Mutating a minibinder against a streptococcal DNA helicase

The surface this binder covers is built from helices and a loop at the end of the target chain, and it mixes hydrophobic side chains with charged ones. It belongs to a DNA helicase from Streptococcus, of which the sequence here may be a single domain. All structures and outcomes below are computed, so every effect on binding is a prediction rather than a measurement.

The target sequence: MAERSFIQEAAQLLGSLMEDFQKKAIQSRDEIRFYECLAEVLRSLEKTKALDNRLLIALESFHKSVSFLIGLSSLKMDQPTYQKWRAYDAFHMEKVQPQLEIYGPIFPL

The starting binder, 91 residues long: SNLTEKERKRYNRLLSALGYAAYRVLVVREEDEELTQKLKKEVDIAVKGLKEVAEGKAKSPEERLEEVRKLLKIMLKILKEYRKEQKRKKQ

This is the structural model for those sequences.
Amino acid sequence: MAERSFIQEAAQLLGSLMEDFQKKAIQSRDEIRFYECLAEVLRSLEKTKALDNRLLIALESFHKSVSFLIGLSSLKMDQPTYQKWRAYDAFHMEKVQPQLEIYGPIFPL
Amino acid sequence: SNLTEKERKRYNRLLSALGYAAYRVLVVREEDEELTQKLKKEVDIAVKGLKEVAEGKAKSPEERLEEVRKLLKIMLKILKEYRKEQKRKKQ
């Protein structure tokens, strides 16, 4: 496999999410926070040539922030954007989370 | 409000756990509209209770915090049962 395939898939999923999210005006504090976190992780994916702990931490931080906002009903997404988020969420739980469980914090579930 | 550092950390941990657990339940039980709508209401109540504690307005802060812990336990139980069900399906 490969680290390149992982990075390419993450970038494609998050780029698609960003594209859909930006179709509507960004207005709330939580939407600004979401945008800033997503933009930063996309920038990290563009610059990296190897899967490393910095990238994994950035992906986890983004995923956790969005999960909190959705669970507390603070961040609202239209259905197309939410489907892109769910696609990334599935990738995160399958491909990112197991690497974090080896090296990093474990969420309370 | 005048939370100590310890109280602020406890508040943030509970809020974080509440949001994350709620999100996971919304995902794994998305087909159950009655459950997910009830969960959203219970989470809203719990968040208001935490805000009241943080602002010093709660008559019984420890009762509010215990109510939040009970909701978390319910959500974690739902997630535990989901994981057990997924294991059985893989067999």

The binder's first helix lies across target Ser67, Phe68, Ile70, Gly71 and Leu72 and reaches target Trp85, Arg86 and Asp89. Its third helix meets Leu109 in the target's terminal loop. Mutations are always in the binder, and residues are the binder's unless assigned to the target. Each mutant is made from, and compared with, the best design so far, called the template.

1. Does binding go up, go down or stay flat after Tyr20→Ser? Flat, by prediction. Tyr20, in the first helix, rests against target Ser67 and Leu109, whereas the small serine only grazes target Lys64. The ring's packing appears dispensable in this setting. The starting design remains the template.

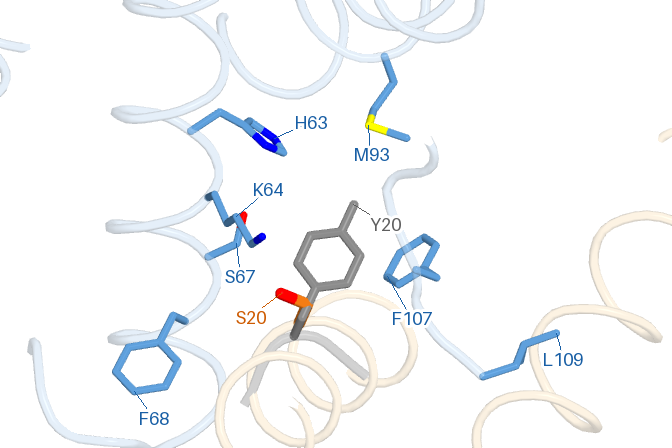
Tyr20→Ser near target Lys64, Ser67 and Leu109, with the old side chain in gray, the new one in orange and target residues in blue. Throughout, dashed lines are the polar contacts of just the one model drawn; only those that persist from model to model count as bonds in the text.

2. Is it fair to say that Ser16→Ala/Leu76→Lys outperforms the template? No, predicted binding is on par. Alanine at position 16 in the first helix meets target Phe68 as serine does. In the third helix, lysine gives up the contact Leu76 makes with target Leu109. Either both mutations matter little or their effects cancel, and neither is kept.

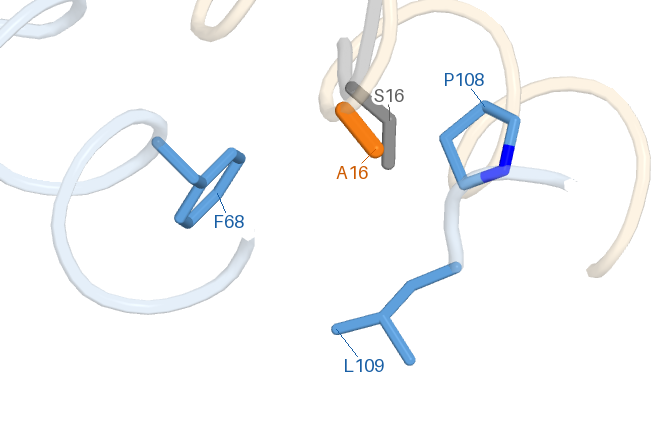
Ser16→Ala with target Phe68, Pro108 and Leu109.

3. Would one expect Arg8→Gln/Ser16→Leu to bind less well than the template? No, better binding is predicted. Position 8 has no lasting contact with the target before or after, while position 16 stays against target Phe68. Leucine offers that aromatic ring more hydrophobic surface than serine, a plausible source of the gain, though the pairing leaves the credit unsettled. This mutant becomes the template.

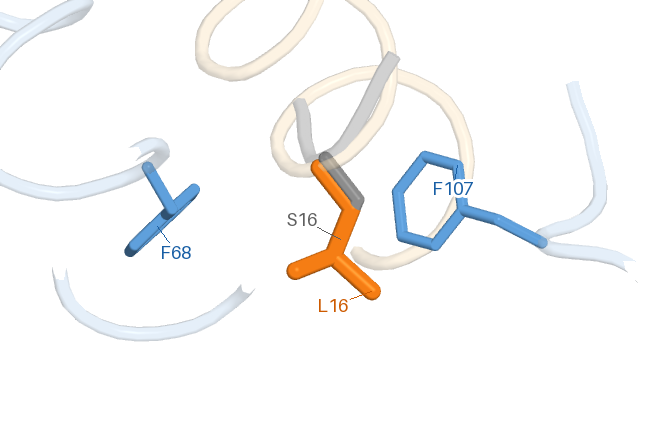
Ser16→Leu with target Phe68 and Phe107.

4. After Leu18→His/Glu30→Ala, how well does the binder bind? Far less well, the prediction says. In the template, Leu18 leans on target Leu72 and Glu30 forms a salt bridge with target Arg86. The mutant cannot be placed on the target with confidence. Histidine is more polar than leucine and alanine has no charge, so either could be responsible. The template stands.

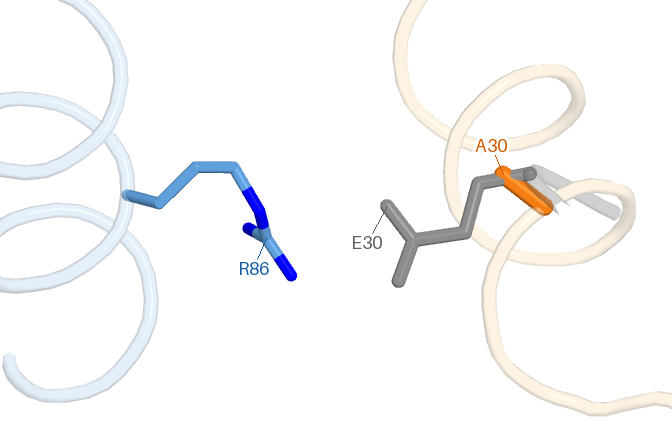
Glu30→Ala with target Arg86.

5. Is binding up, down or flat after Ala17→Ile? Up, as computed. Ala17, in the first helix, touches target Leu109; isoleucine meets target Phe107 instead, and the binder shifts on the target. The larger hydrophobic side chain may suit the loop in this arrangement, although the gain could also come from the shift as a whole. Ile17 joins the template.

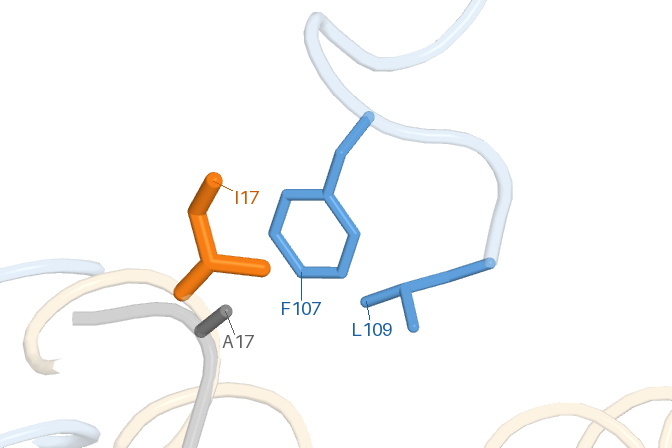
Ala17→Ile with target Phe107 and Leu109.

6. Can we say that Tyr23→Gln/Leu26→Met outperforms the template? No, it is predicted to underperform badly. Tyr23, in the first helix, lies against target Ser67, Ile70, Trp85 and Asp89 and hydrogen-bonds to the last two. Glutamine keeps only target Ser67 and Ile70. Met26 settles against target Ile70, which leucine only brushes, while Arg24 comes close to the similarly charged target Arg86. The lost tyrosine interactions are the likeliest cause, though not an isolated one. The mutant is dropped.

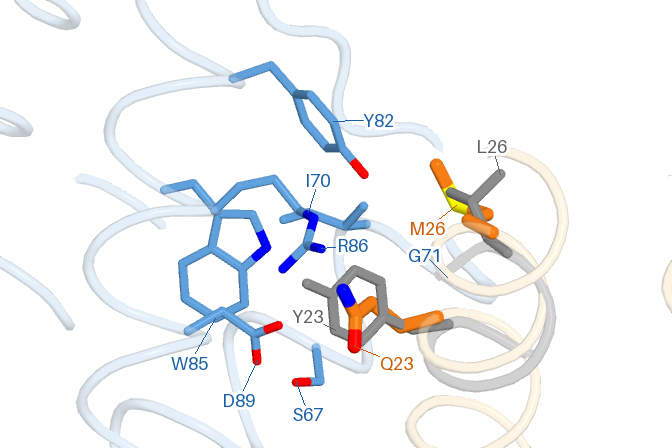
Tyr23→Gln/Leu26→Met with target Ser67, Ile70, Trp85, Arg86 and Asp89.

7. Would one expect Leu16→Phe/Glu30→Leu/Glu31→Ile to bind less well than the template? Yes, it is expected to bind much less well. In the template, Leu16 meets target Phe68, both glutamates form salt bridges with target Arg86, and Glu30 also hydrogen-bonds to target Tyr82. No reliable binding arrangement emerges for the mutant. Hydrophobic replacements presumably deprive the arginine of its acidic partners, but the bulkier Phe16 may contribute too. The template is unchanged.

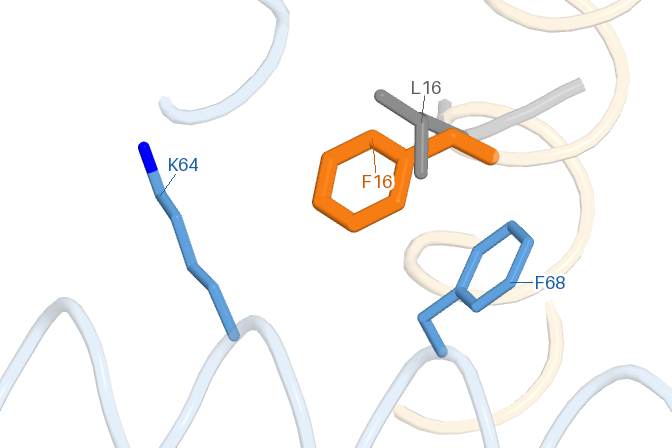
Leu16→Phe with target Lys64 and Phe68.

8. How well does the binder do after Leu16→Met/Ile17→Ala/Val53→Met? It is predicted to bind less well than before. Methionine keeps the contact with target Phe68, but alanine loses isoleucine's contact with target Phe107. In the second helix, Met53 loses valine's faint touch on target Leu72. Thinner hydrophobic packing may explain the decline, but it cannot be pinned on one mutation. The template stays.

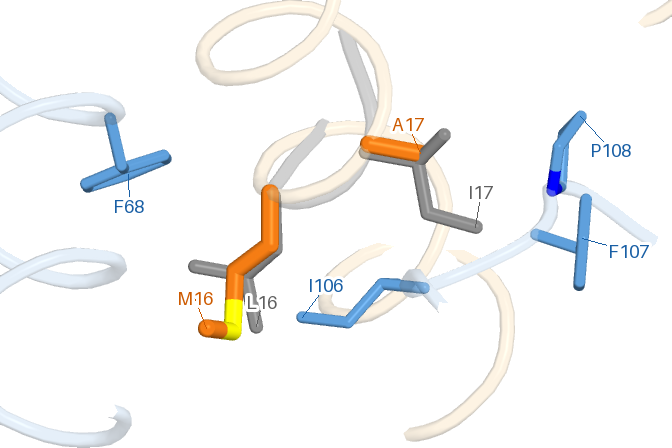
Leu16→Met/Ile17→Ala with target Phe68, Ile106, Phe107 and Pro108.

9. Up, down or flat: where does binding go after Asn12→Glu? Sharply down, by prediction. Asn12, in the first helix, has no stable contact with the target, and the mutant's placement is uncertain, so the contacts do not explain this result. The added negative charge might be involved, but that is conjecture. Asn12 is retained.

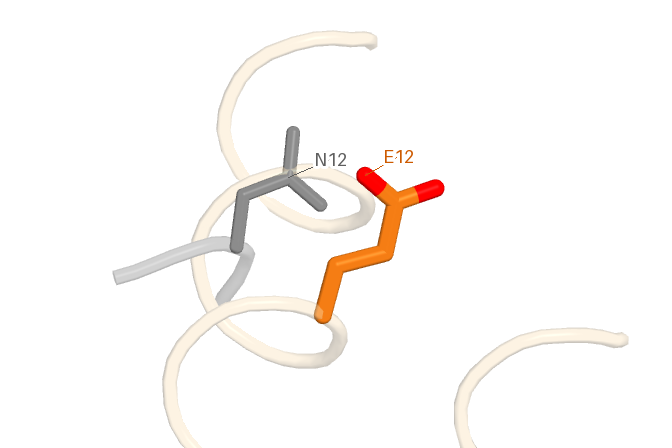
Asn12→Glu laid onto the template's pose, with no target residue near enough to draw.

10. Is it fair to say that Glu5→Pro/Ile17→Ala/Leu26→Met outperforms the template? Yes, its computed binding is better. Position 5 makes no steady contact with the target in either form. Met26 turns a glancing touch on target Ile70 into full packing, perhaps through its longer, flexible side chain. This time Ala17 keeps the contact with target Phe107, and Leu16 and Leu76 join it there, while Tyr20 leaves target Lys64. What position 17 needs thus seems to depend on its surroundings. No single mutation can claim the gain, and all three enter the template.

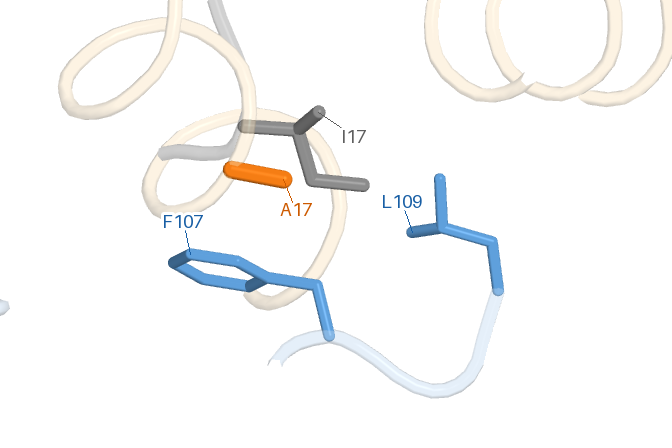
Ile17→Ala with target Phe107 and Leu109.

11. Should we expect Leu15→Ala/Leu18→Val/Gly19→Ala to bind less well than the template? Yes, its predicted binding is far weaker. Shortening the two leucines costs position 15 its packing with target Phe68 and position 18 its packing with target Leu72. Gly19 skims target Ser67, Phe68, Gly71 and Leu72, whereas alanine presses on the phenylalanine and leucine. Elsewhere, Tyr20 leaves target Ser67 and Leu76 leaves target Phe107, though the binder's own Leu72 gains target Leu109. Together the mutations probably spoil the first helix's fit, and none is kept.

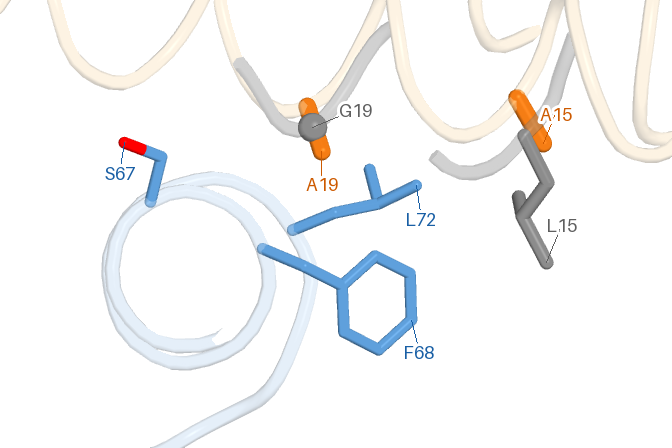
Leu15→Ala/Gly19→Ala with target Ser67, Phe68 and Leu72.

12. After Arg24→Val, how well does the binder bind? Much less well, as modelled. Arg24 reaches from the first helix to form a salt bridge with target Asp89 and lie against target Met93. With valine, no dependable placement is found. This lone mutation shows that the position matters to the prediction, presumably because valine lacks both arginine's charge and its reach. The template keeps Arg24.

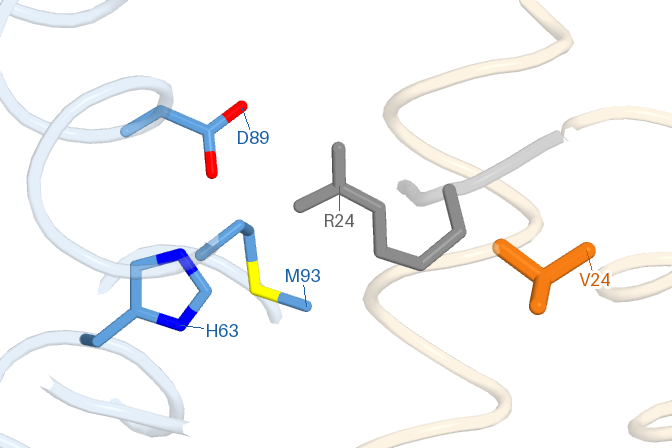
Arg24→Val with target His63, Asp89 and Met93.

13. Does binding rise, fall or hold after Gly19→His/Arg83→Trp? It is predicted to fall steeply. Histidine sets a ring against target Phe68 and Leu72 where glycine has no side chain, and Leu15 loses target Phe68. In the third helix, tryptophan contacts target Met93 as arginine does. Crowding at position 19 would fit both this mutant and the one carrying Ala19, although neither tests it alone. The template stands.

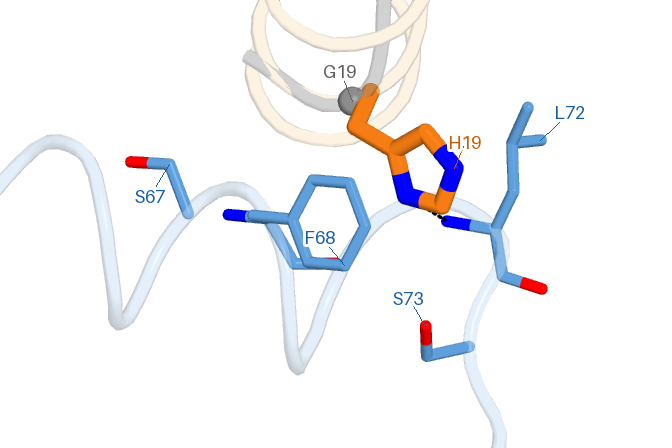
Gly19→His with target Ser67, Phe68, Leu72 and Ser73.

14. Can we say that Glu30→Lys/Leu72→His outperforms the template? No, its predicted binding is far worse. Lysine replaces the salt bridge to target Arg86 with a positive charge close beside it. In the third helix, histidine loses the light contact between binder Leu72 and target Leu109. Leu16 and Ala17 also part from target Phe107, and Met26 from target Ile70, while Tyr20 regains target Lys64. Repulsion is a reasonable explanation, with His72 possibly adding to it. Both mutations are discarded.

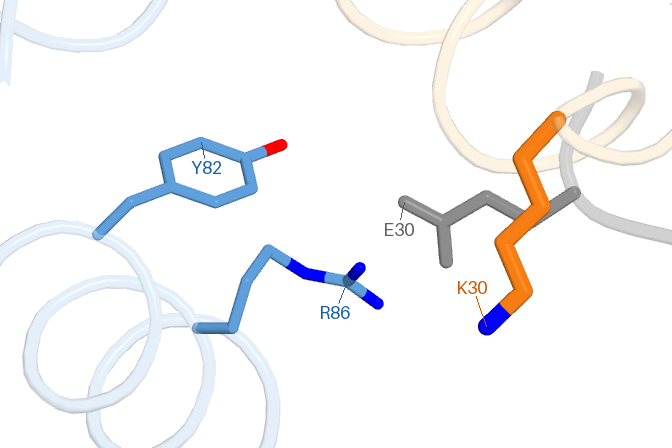
Glu30→Lys with target Tyr82 and Arg86.

15. Would one expect Ala22→Trp/Tyr23→Val to bind less well than the template? Yes, a large loss is expected. Ala22 sits against target Gly71 and Leu72; tryptophan retains only the glycine. Val23 still meets target Ser67 and Trp85 but loses target Ile70 and Asp89, along with tyrosine's hydrogen bonds. Leu16 and Ala17 leave target Phe107, and Leu18 leaves target Leu72. Excess bulk at 22 and lost reach at 23 could each do harm. The template is unchanged.

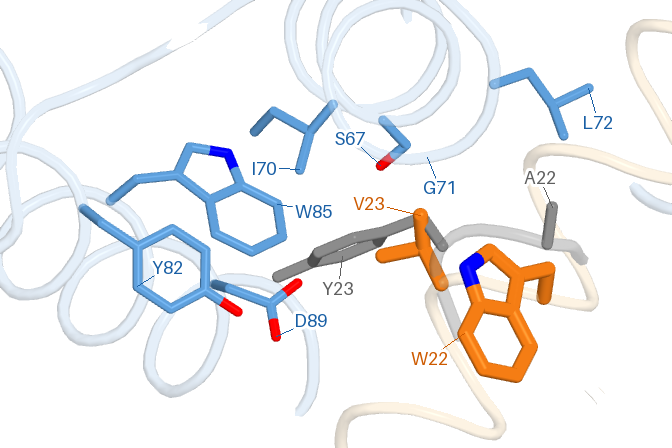
Ala22→Trp/Tyr23→Val with target Ser67, Ile70, Gly71, Leu72, Trp85 and Asp89.

16. How well does the binder do after Leu16→Ser/Arg69→Lys? Its computed binding is much weaker than before. Leu16 nestles against target Phe68 and Phe107, which serine hardly reaches. In the third helix, lysine loses arginine's contact with target Leu109. The binder shifts, and Leu18, Met26 and Leu76 lose target Leu72, Ile70 and Phe107, respectively. This agrees with the earlier gain on introducing Leu16, though both comparisons include a second mutation. The mutant is set aside.

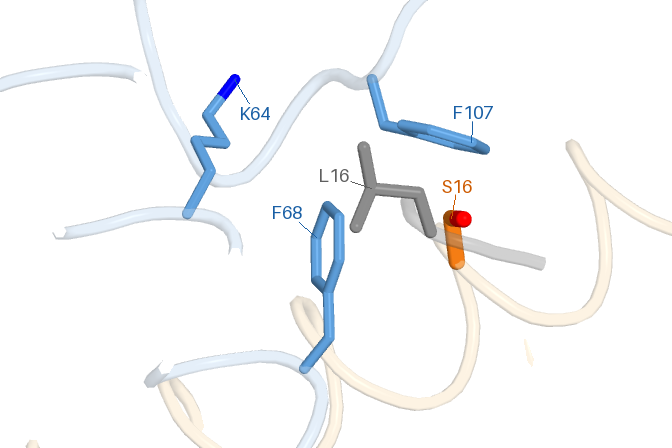
Leu16→Ser with target Lys64, Phe68 and Phe107.

17. Is binding up, down or flat after Lys73→Phe/Arg83→Ser? Down, by prediction. In the third helix, Lys73 grazes target Leu109 and Arg83 lies along target Met93; neither replacement holds a contact. Leu15, Leu16 and Arg69 also lose target Phe68, Phe107 and Leu109, respectively. Met26 and Glu30 gain contacts with target Tyr82, including a hydrogen bond from the glutamate, but these apparently do not compensate. The template stays.

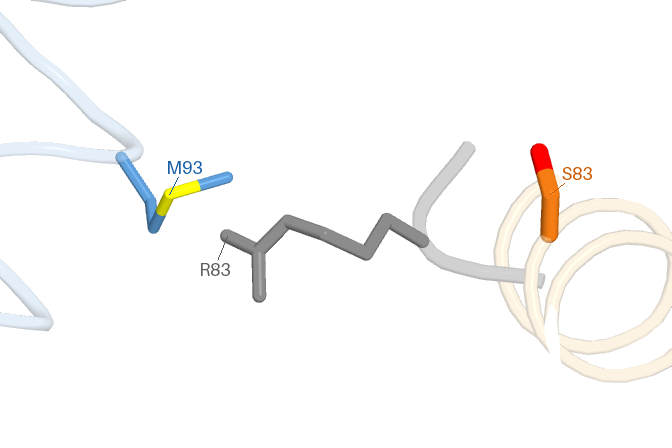
Arg83→Ser with target Met93.

18. Is it fair to say that Tyr23→His/Arg24→Val/Glu30→Lys outperforms the template? No, it is predicted to fall far short. The mutations replace the tyrosine that hydrogen-bonds to target Trp85 and Asp89, remove the arginine paired with target Asp89, and reverse the charge facing target Arg86. No trustworthy binding arrangement results. Since Arg24→Val causes a large predicted loss alone, this mutant says little about the other two mutations. None is carried forward.

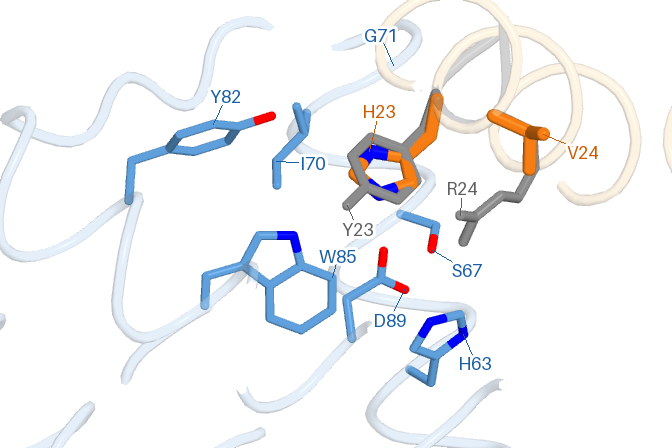
Tyr23→His/Arg24→Val laid onto the template's pose, with target His63, Ser67, Ile70, Trp85 and Asp89.

The best design is mutant 10, which differs from the start by Glu5→Pro/Arg8→Gln/Ser16→Leu/Leu26→Met, position 17 having returned to alanine. It is predicted to bind far better than the starting design, and its interface is modelled with confidence.

Its sequence: SNLTPKEQKRYNRLLLALGYAAYRVMVVREEDEELTQKLKKEVDIAVKGLKEVAEGKAKSPEERLEEVRKLLKIMLKILKEYRKEQKRKKQ

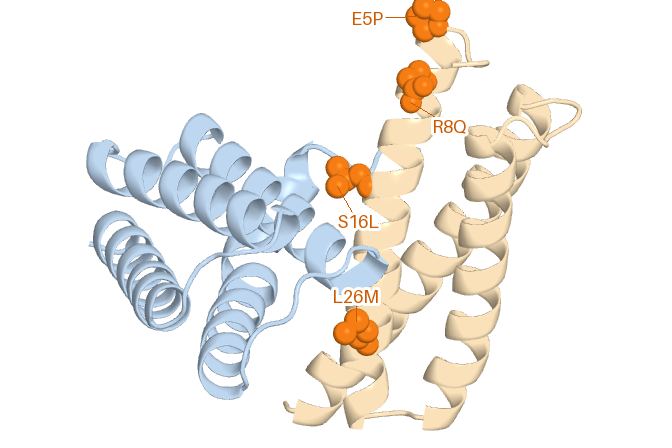
The final complex, with the target in pale blue, the binder in pale orange and side chains that differ from the start as orange spheres.

What, then, does this target want from a binder? The predictions favor a first helix that matches both its polar and its hydrophobic regions. On the polar side, they favor a long, positive side chain at 24 for target Asp89 and Met93, tyrosine at 23 to hydrogen-bond with target Trp85 and Asp89, and an acid at 30 for target Arg86. Of these, only Arg24 is tested alone; the others rest on repeated losses in combined mutants.

On the hydrophobic side, the predictions favor leucine at 16 against target Phe68 and Phe107, leucines at 15 and 18 for target Phe68 and Leu72, and, more tentatively, methionine at 26 for target Ile70. Position 17 can meet target Phe107 with alanine or isoleucine, depending on context. Gly19 and Ala22 seem best left small so that the helices can lie close. Arg69, Leu76 and Arg83 add support from the third helix, while Tyr20 tolerates serine, at least in the starting design.

The predictions argue against removing the salt bridges, placing a positive charge beside target Arg86, shortening Tyr23 or the first helix's interface leucines, and adding bulk at 19 or 22. They also disfavor glutamate at 12, even though the asparagine it replaces makes no lasting contact with the target.